Designing a nanobody against a Sneathia PTS EIIA domain

How does a binder grip a surface that mixes nonpolar side chains with carboxylates and histidines? Burying nonpolar groups is generally favorable, but a charged group stripped of water needs a new partner. This is the problem posed by our site on the PTS EIIA type-1 domain-containing protein from Sneathia.

The target sequence is: MGFFDLFKKKETNTKKVLIAPITGDVVPLDTVKDETFASKMLGDGVAIEPKESGVMLAPMDGVVDITPTLHAFTLESSDGVSILVHLGVDTVKLNGKGFEQLVESGTKVKAGDGIIKYDLAFLKENAPSVTSPVIVLESDEYKNIQKYEGQSVHAGQEKIIEIEK

The starting nanobody (VHH) is: QVQLVESGGGSVQPGESLRLSCQASGRIRKVFATAWYRQAPGKQRELVARIGSGGRINYGDSAWGRFTISRDNTRNTVYLQMTSLNVEDTAVYYCNGFFEGIDEDSDFGAYWGRGTQVTVSS

The predicted pose of the binder on its target:
Amino acid sequence: MGFFDLFKKKETNTKKVLIAPITGDVVPLDTVKDETFASKMLGDGVAIEPKESGVMLAPMDGVVDITPTLHAFTLESSDGVSILVHLGVDTVKLNGKGFEQLVESGTKVKAGDGIIKYDLAFLKENAPSVTSPVIVLESDEYKNIQKYEGQSVHAGQEKIIEIEK
Amino acid sequence: QVQLVESGGGSVQPGESLRLSCQASGRIRKVFATAWYRQAPGKQRELVARIGSGGRINYGDSAWGRFTISRDNTRNTVYLQMTSLNVEDTAVYYCNGFFEGIDEDSDFGAYWGRGTQVTVSS
């Protein structure tokens, strides 16, 4: 395996696919009961209404950064795409309750890898909303953000967003 | 908690340069993106330049080739170097940032400064 083999593996891709991080119903981002998300101030995206407790999965390959309160993570791909997966609304105030960290911040993960486990029943009892934004950060710098709303998805299986660079 | 304060605006003549600064303060865990927007009277706010979480820079159409955004992470400061200014660059320039705070009342948020006036006139 020579030096040239490293350069031969470089790929340029104009589209990036995000798979569902959460099992549930994909809804428009503007239905989130938090103006910061609903107004797209952080970027365009979708939200997911979770149907069950589970594990939030990585929607793409990248390096993960997990909040100290375990309610959200960001993921940055090697080609510079950043996303935010935020479980519920005001869930920062639960201070880690209802969540379990599965990987350390700074870990390089692949699409479908488990990041944070969540207890949906606990969250429904203790948060004002469990509607969970999935945001493409800095989304206005991309040619197109295709959103796949109005479907039921299983974590790790269906495409929810396609980014055209 | 997180506050953005712009400085460096003022009145200049066509062809001159200005450097704007945006100082972020507060308890910040992570800086994801910082941008400059501008709004001329009667117009919508438009992107001038953005520097993203990985350092990627994006320029708006009006700034392309004339303006440079840069970031000093040690001072939590973002700069906009503006050159070859013309009358159509007259606007209020706003700093915008996406941060994760540290405090219990902080989460992911987008923050705006109050703006700084840039006036280009002969």

Numbering runs sequentially along each chain and follows no antibody scheme. All structures and outcomes here are computed predictions about the interface, not measurements.

At the start, the binder's CDR1 loop pairs Arg29 and Lys30 with target Asp65. In CDR2, Arg50 and Arg56 form salt bridges with target Asp140 and Glu141, respectively. In CDR3, Phe108 rests against target Thr67, Ala72, Thr74, Leu84 and His86, a patch built mostly from strands. Each design alters the current lead, the best binder so far.

1. Phe98Leu, Asp105Tyr, Ser106Tyr and Phe108Lys, once adopted, give a binder predicted to hold the target far more loosely. In the lead's CDR3, Phe98 touches target Leu42 and Leu137 and Phe108 covers the strand patch, while Asp105 and Ser106 make little or no contact. The variant has no reliable pose. Putting a charge in place of the ring at 108 is plausibly costly, but the changes cannot be separated. The starting design stays.

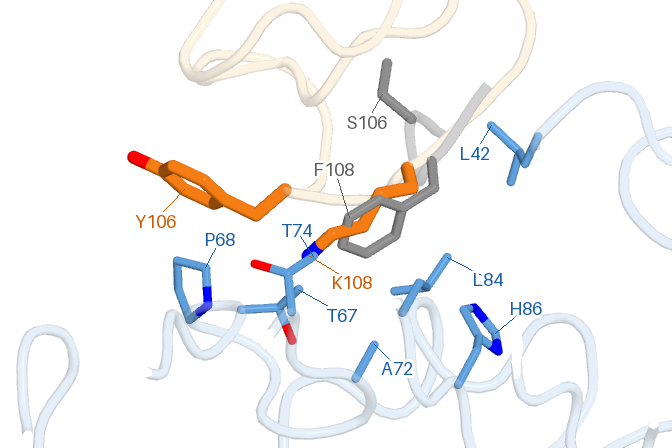
Phe108Lys and Ser106Tyr with target Thr67, Leu84 and His86, showing old side chains in gray, new ones in orange and target residues in blue. In every panel, a dashed line is a polar contact in that particular model; some don't hold up in repeat predictions, and the text doesn't count them.

2. Computationally, the binder carrying Arg29Leu, Arg56Thr and Phe98Leu compares very unfavorably with the current lead. It gives up the arginines that pair with target Asp65 and Glu141, and shrinks the side chain facing target Leu42 and Leu137. No dependable complex emerges to show which change matters, and none is kept.

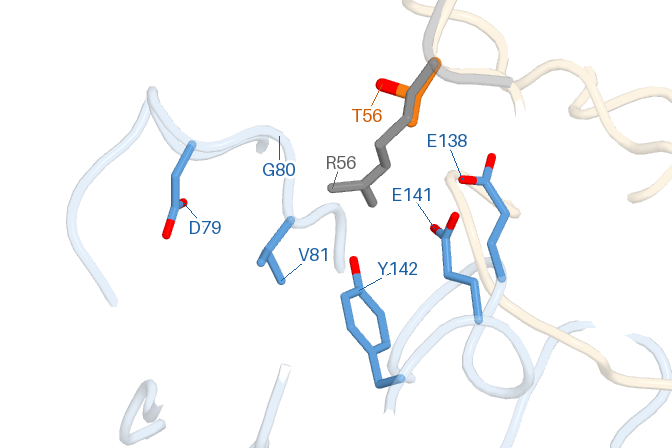
Arg56Thr, laid onto the earlier design's pose, with target Gly80, Glu141 and Tyr142.

3. Relative to the current lead, Arg29Thr, Gly54Ser, Glu104His and Gly109Pro make the predicted interaction much weaker. Of the replaced residues, only Arg29 has substantial contacts, with target Asp65 and Pro68. Proline at 109 might restrict the CDR3 backbone, but the variant cannot be placed with confidence, so this is conjecture. The lead is unchanged.

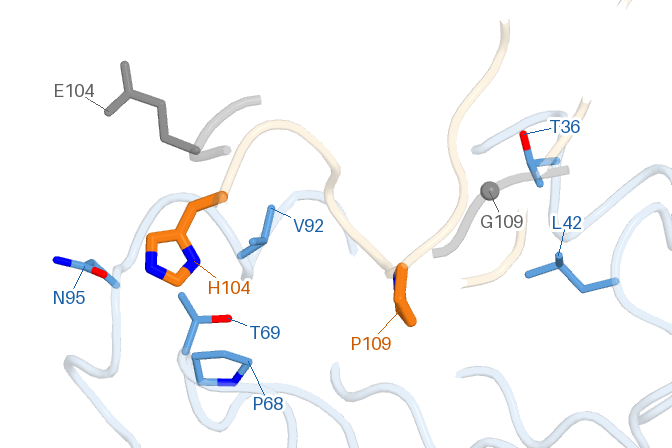
Glu104His and Gly109Pro with target Thr36, Leu42 and Val92.

4. Swapped into the current lead, Arg29Leu, Glu100Gly and Phe108Asn severely impair predicted binding. Binder Leu29 only grazes target Asp65, and Gly100 removes a negative charge near that aspartate without making a contact. The pose shifts, and Asn108 leaves the strand patch to touch target Phe37 and hydrogen-bond to target Asp34 and the Asp90 backbone. Binder Lys30 also loses its salt bridge. The new polar contacts seem a poor exchange for aromatic packing, and the design is dropped.

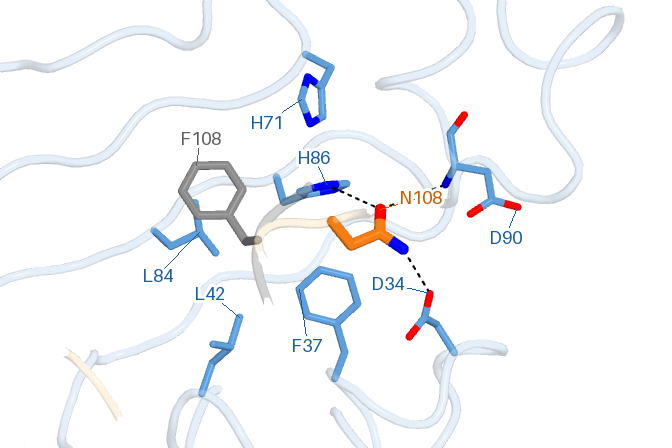
Phe108Asn with target Asp34, Phe37, Leu84, His86 and Asp90.

5. Once Arg29Leu, Phe98Leu and Glu100Leu are adopted, the binder is expected to bind far more loosely. These changes remove both an attraction and a repulsion near target Asp65, along with the ring against target Leu42 and Leu137. With no trustworthy pose, contacts do not explain the result. The starting design still leads.

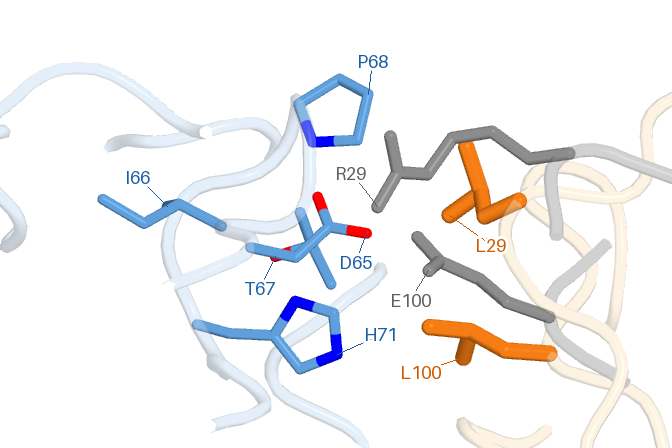
Arg29Leu and Glu100Leu with target Asp65, Thr67, Pro68 and His71.

6. The binder carrying Arg29Lys, Arg50Leu and Phe98Tyr compares very poorly with the current lead in computed binding. Lysine preserves the charge at 29, leucine cannot reproduce the Arg50 salt bridge to target Asp140, and tyrosine adds a hydroxyl to a ring facing target leucines. Either of the latter two could hurt, though the new binding geometry is unresolved. Nothing carries forward.

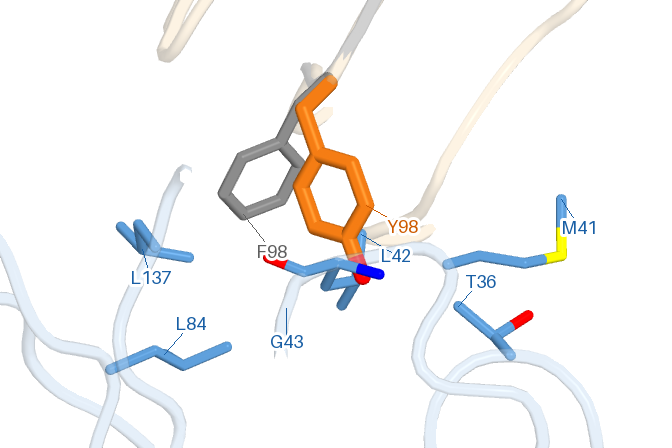
Phe98Tyr, laid onto the earlier design's pose, with target Met41, Leu42 and Leu137.

7. Relative to the current lead, Asn58Lys, Phe98Leu, Gly109Asn and Ala110Ile make the predicted interaction stronger. In CDR2, Lys58 keeps contact with target Glu141 and adds a hydrogen bond to the target's Asp140 backbone. In CDR3, Ile110 reaches target Met41 and Leu42, where alanine reaches only Met41, and Asn109 remains marginal. Binder Leu98 keeps target Leu42 but loses Leu137, and binder Phe108 loses target His86. Longer reach at 58 and 110 may outweigh these losses. This design becomes the lead.

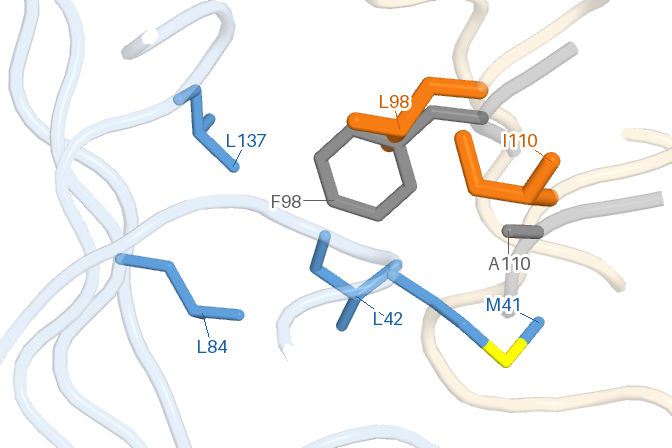
Ala110Ile and Phe98Leu with target Met41, Leu42, Leu84 and Leu137.

8. Swapped into the current lead, Gly52Arg, Gly54Leu and Glu100Leu boost predicted binding. Two CDR2 glycines that scarcely meet the target gain side chains: Arg52 forms salt bridges with target Glu76 and Glu138 and a hydrogen bond with Ser82, while Leu54 lies against target Val63 and Asp65. Binder Leu100 replaces a charge close to target Asp65 with packing against Thr67, Pro68 and His71. The pose shifts, costing binder Arg29 and Arg50 their original salt bridges, but better charge matching and fuller packing probably compensate. All three changes are kept.

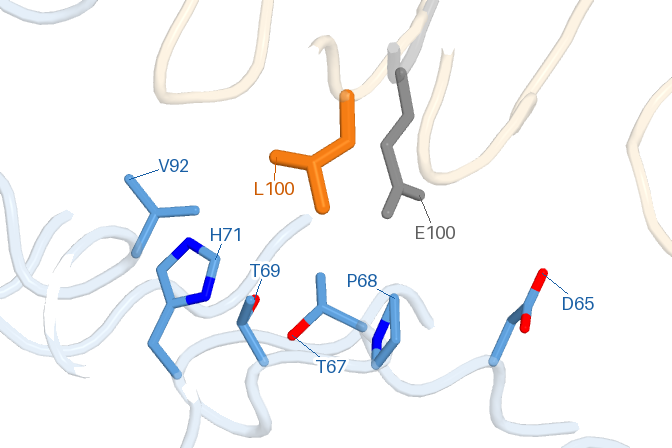
Glu100Leu with target Asp65, Thr67, Pro68 and His71.

9. With Arg52Asp, Leu100Tyr, Phe108Gly and Ile110Val adopted, the modelled binder holds the target far more loosely. No credible pose results, so we reason from the lead. Binder Asp52 would face the like charges of target Glu76 and Glu138, and Gly108 would leave the strand patch bare. The effects of more bulk at 100 and less at 110 are unclear. Design 8 remains the lead.

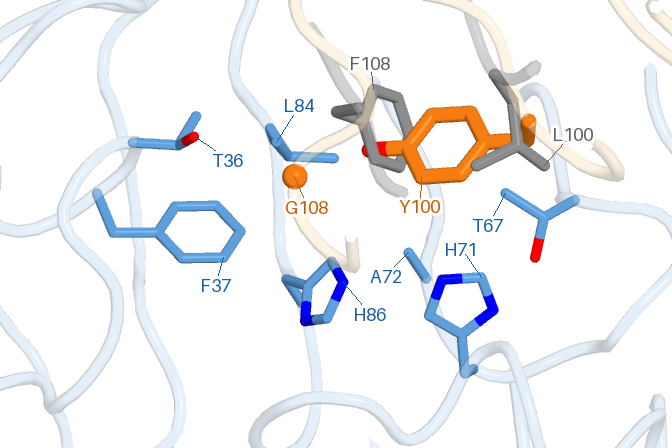
Leu100Tyr and Phe108Gly with target Thr67, His71, Leu84 and His86.

10. Computationally, the binder carrying Lys30His, Arg50Tyr and Ile110Val binds much less favorably than the current lead. Binder His30 keeps contact with target Pro68 but reduces the Asp65 salt bridge to a hydrogen bond. Binder Arg50, by now paired with target Glu138 and Glu141, gives way to a tyrosine with no lasting contact, and Val110 only brushes target Leu42. Losing positive charge against these carboxylates is a likely contributor. The changes are discarded.

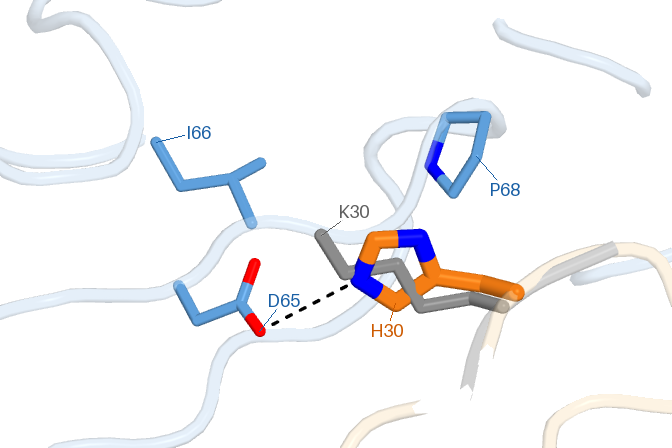
Lys30His with target Asp65, Ile66 and Pro68.

11. Against the current lead, Arg52Gln, Leu54Gln and Phe108Tyr make the computed interaction far weaker. Glutamine lacks the charge that pairs binder Arg52 with target Glu76 and Glu138, and it is more polar than the Leu54 beside target Val63. Even an added hydroxyl at 108 may fit the strand patch badly, but the pose is too uncertain to tell. The lead stands.

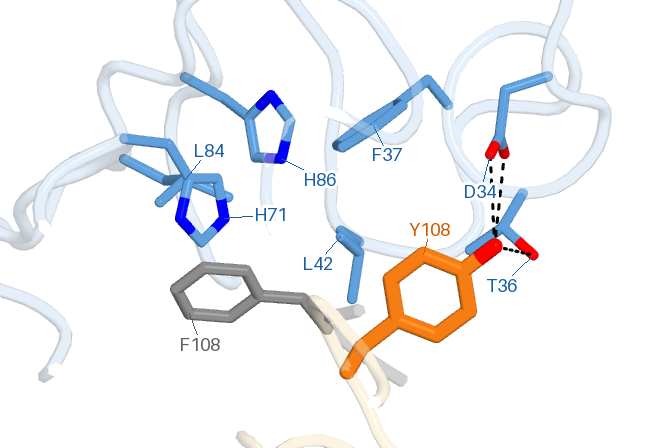
Phe108Tyr with target Phe37, His71, Leu84 and His86.

12. Introduced into the current lead, Val31Ile, Phe32Tyr and Arg56Ser improve predicted binding. In CDR1, position 31 makes no persistent contact either way, and Tyr32 keeps target Asp65 and Thr74 but loses Thr67. Binder Ser56 hydrogen-bonds to target Glu76, replacing the salt bridge that Arg56 makes there in the lead. The contacts mostly thin out and do not explain the gain. This design takes over as lead.

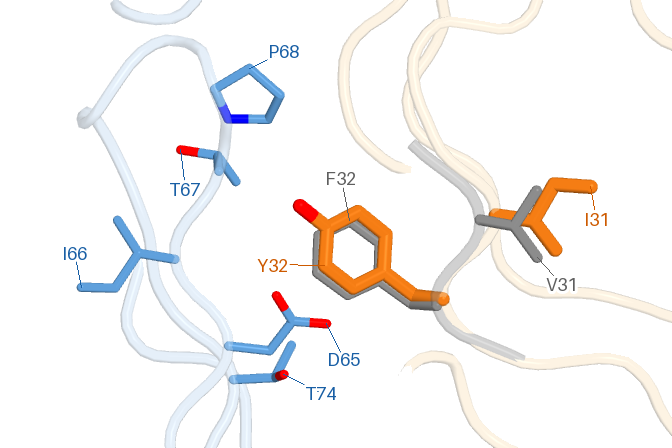
Phe32Tyr and Val31Ile with target Asp65, Thr67 and Thr74.

13. Once Ser53Asn, Glu104Arg and Phe108Asp are adopted, the binder is predicted to bind much more loosely. Binder Asn53 preserves a hydrogen bond to target Asp65, and position 104 stays peripheral. Binder Asp108, however, abandons the ring's contacts with target Thr67, Leu84 and His86, and the pose moves. The cost of burying a carboxylate there is the likeliest explanation. Design 12 remains the lead.

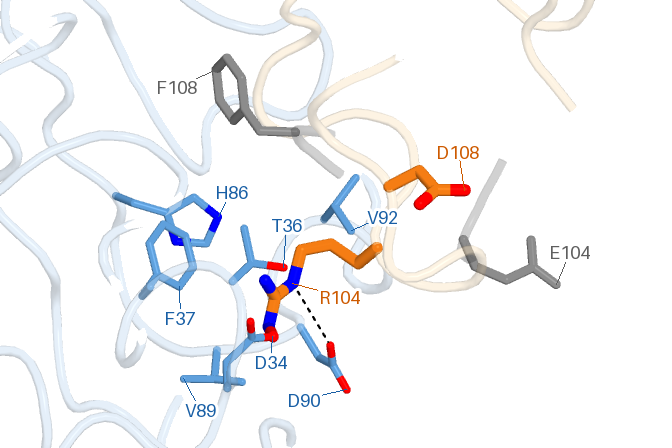
Phe108Asp and Glu104Arg, with the old binder laid onto the new pose, beside target Asp34, His86, Asp90 and Val92.

14. In computed binding, the design carrying Arg29Leu, Thr34Gln and Asp105Pro compares favorably with the current lead. Binder Leu29 gives up the arginine's packing against target Pro68 and Thr69, and binder position 34 has no stable contact before or after. Pro105 newly skims target Asp34 and Thr36. Nearby, binder Ser106 gains a hydrogen bond to target Asp34 and packing against Thr36, while binder Phe108 regains target Ala72. Proline may steady CDR3, though its effect is not isolated. All three changes carry forward.

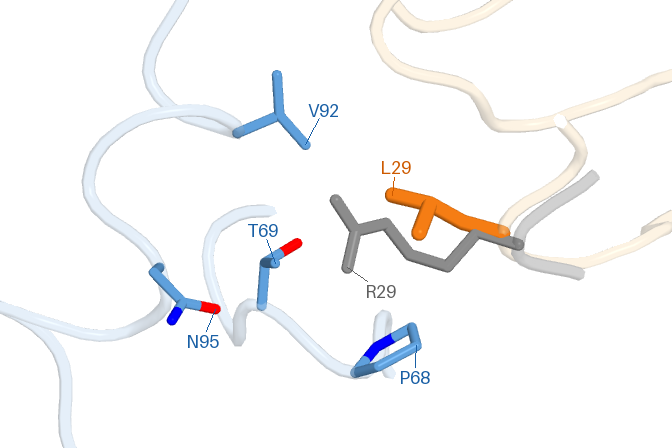
Arg29Leu with target Pro68, Thr69 and Val92.

15. Swapped into the current lead, Tyr32Phe, Arg52Gly and Ser56Asn impair predicted binding. Binder Phe32 recovers target Thr67 and Asn56 keeps the hydrogen bond to target Glu76, but Gly52 forfeits the salt bridges to target Glu76 and Glu138. That loss probably dominates, and the changes are not kept.

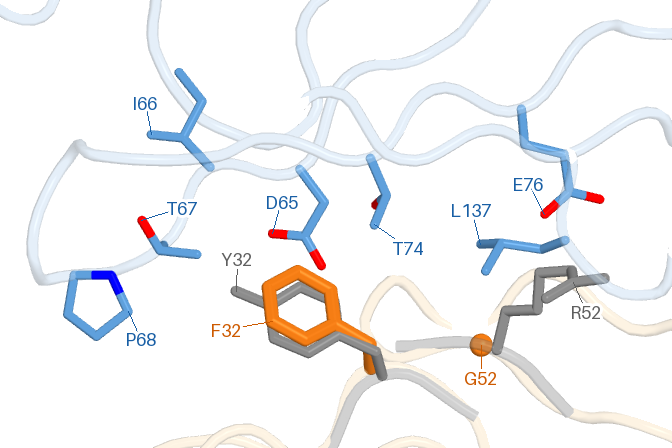
Tyr32Phe and Arg52Gly with target Asp65, Thr67, Thr74 and Glu76.

The best overall is design 14, which has a confidently modelled interface and is predicted to bind far better than the start. Its sequence is: QVQLVESGGGSVQPGESLRLSCQASGRILKIYAQAWYRQAPGKQRELVARIRSLGSIKYGDSAWGRFTISRDNTRNTVYLQMTSLNVEDTAVYYCNGLFLGIDEPSDFNIYWGRGTQVTVSS

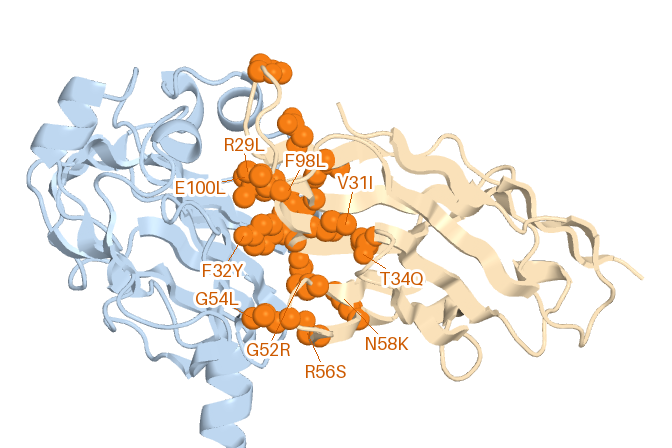
The final complex, with the target pale blue, the binder pale orange and side chains that differ from the start as orange spheres.

What does this target want? The predictions favor positive side chains opposite its carboxylates: binder Lys30 at target Asp65, and binder Arg50, Arg52 and Lys58 among target Glu76, Glu138 and Glu141. Small hydrogen-bonding residues serve at binder positions 53 and 56. The arginines at 29 and 56 appear dispensable in the later pose, although designs replacing them early fare badly, so a change must be judged with its companions.

The predictions also favor phenylalanine at binder position 108 on the strand patch, beside binder Asp107, which hydrogen-bonds to target His71 and His86. An aromatic ring at 32, leucines at 54, 98 and 100, and isoleucine at 110 supply further packing. They disfavor designs that remove the positive charge at 30, 50 or 52, trim Ile110 to valine, or replace Phe108 with a charged or polar residue, glycine or even tyrosine, with the caution that each of these changes comes alongside others.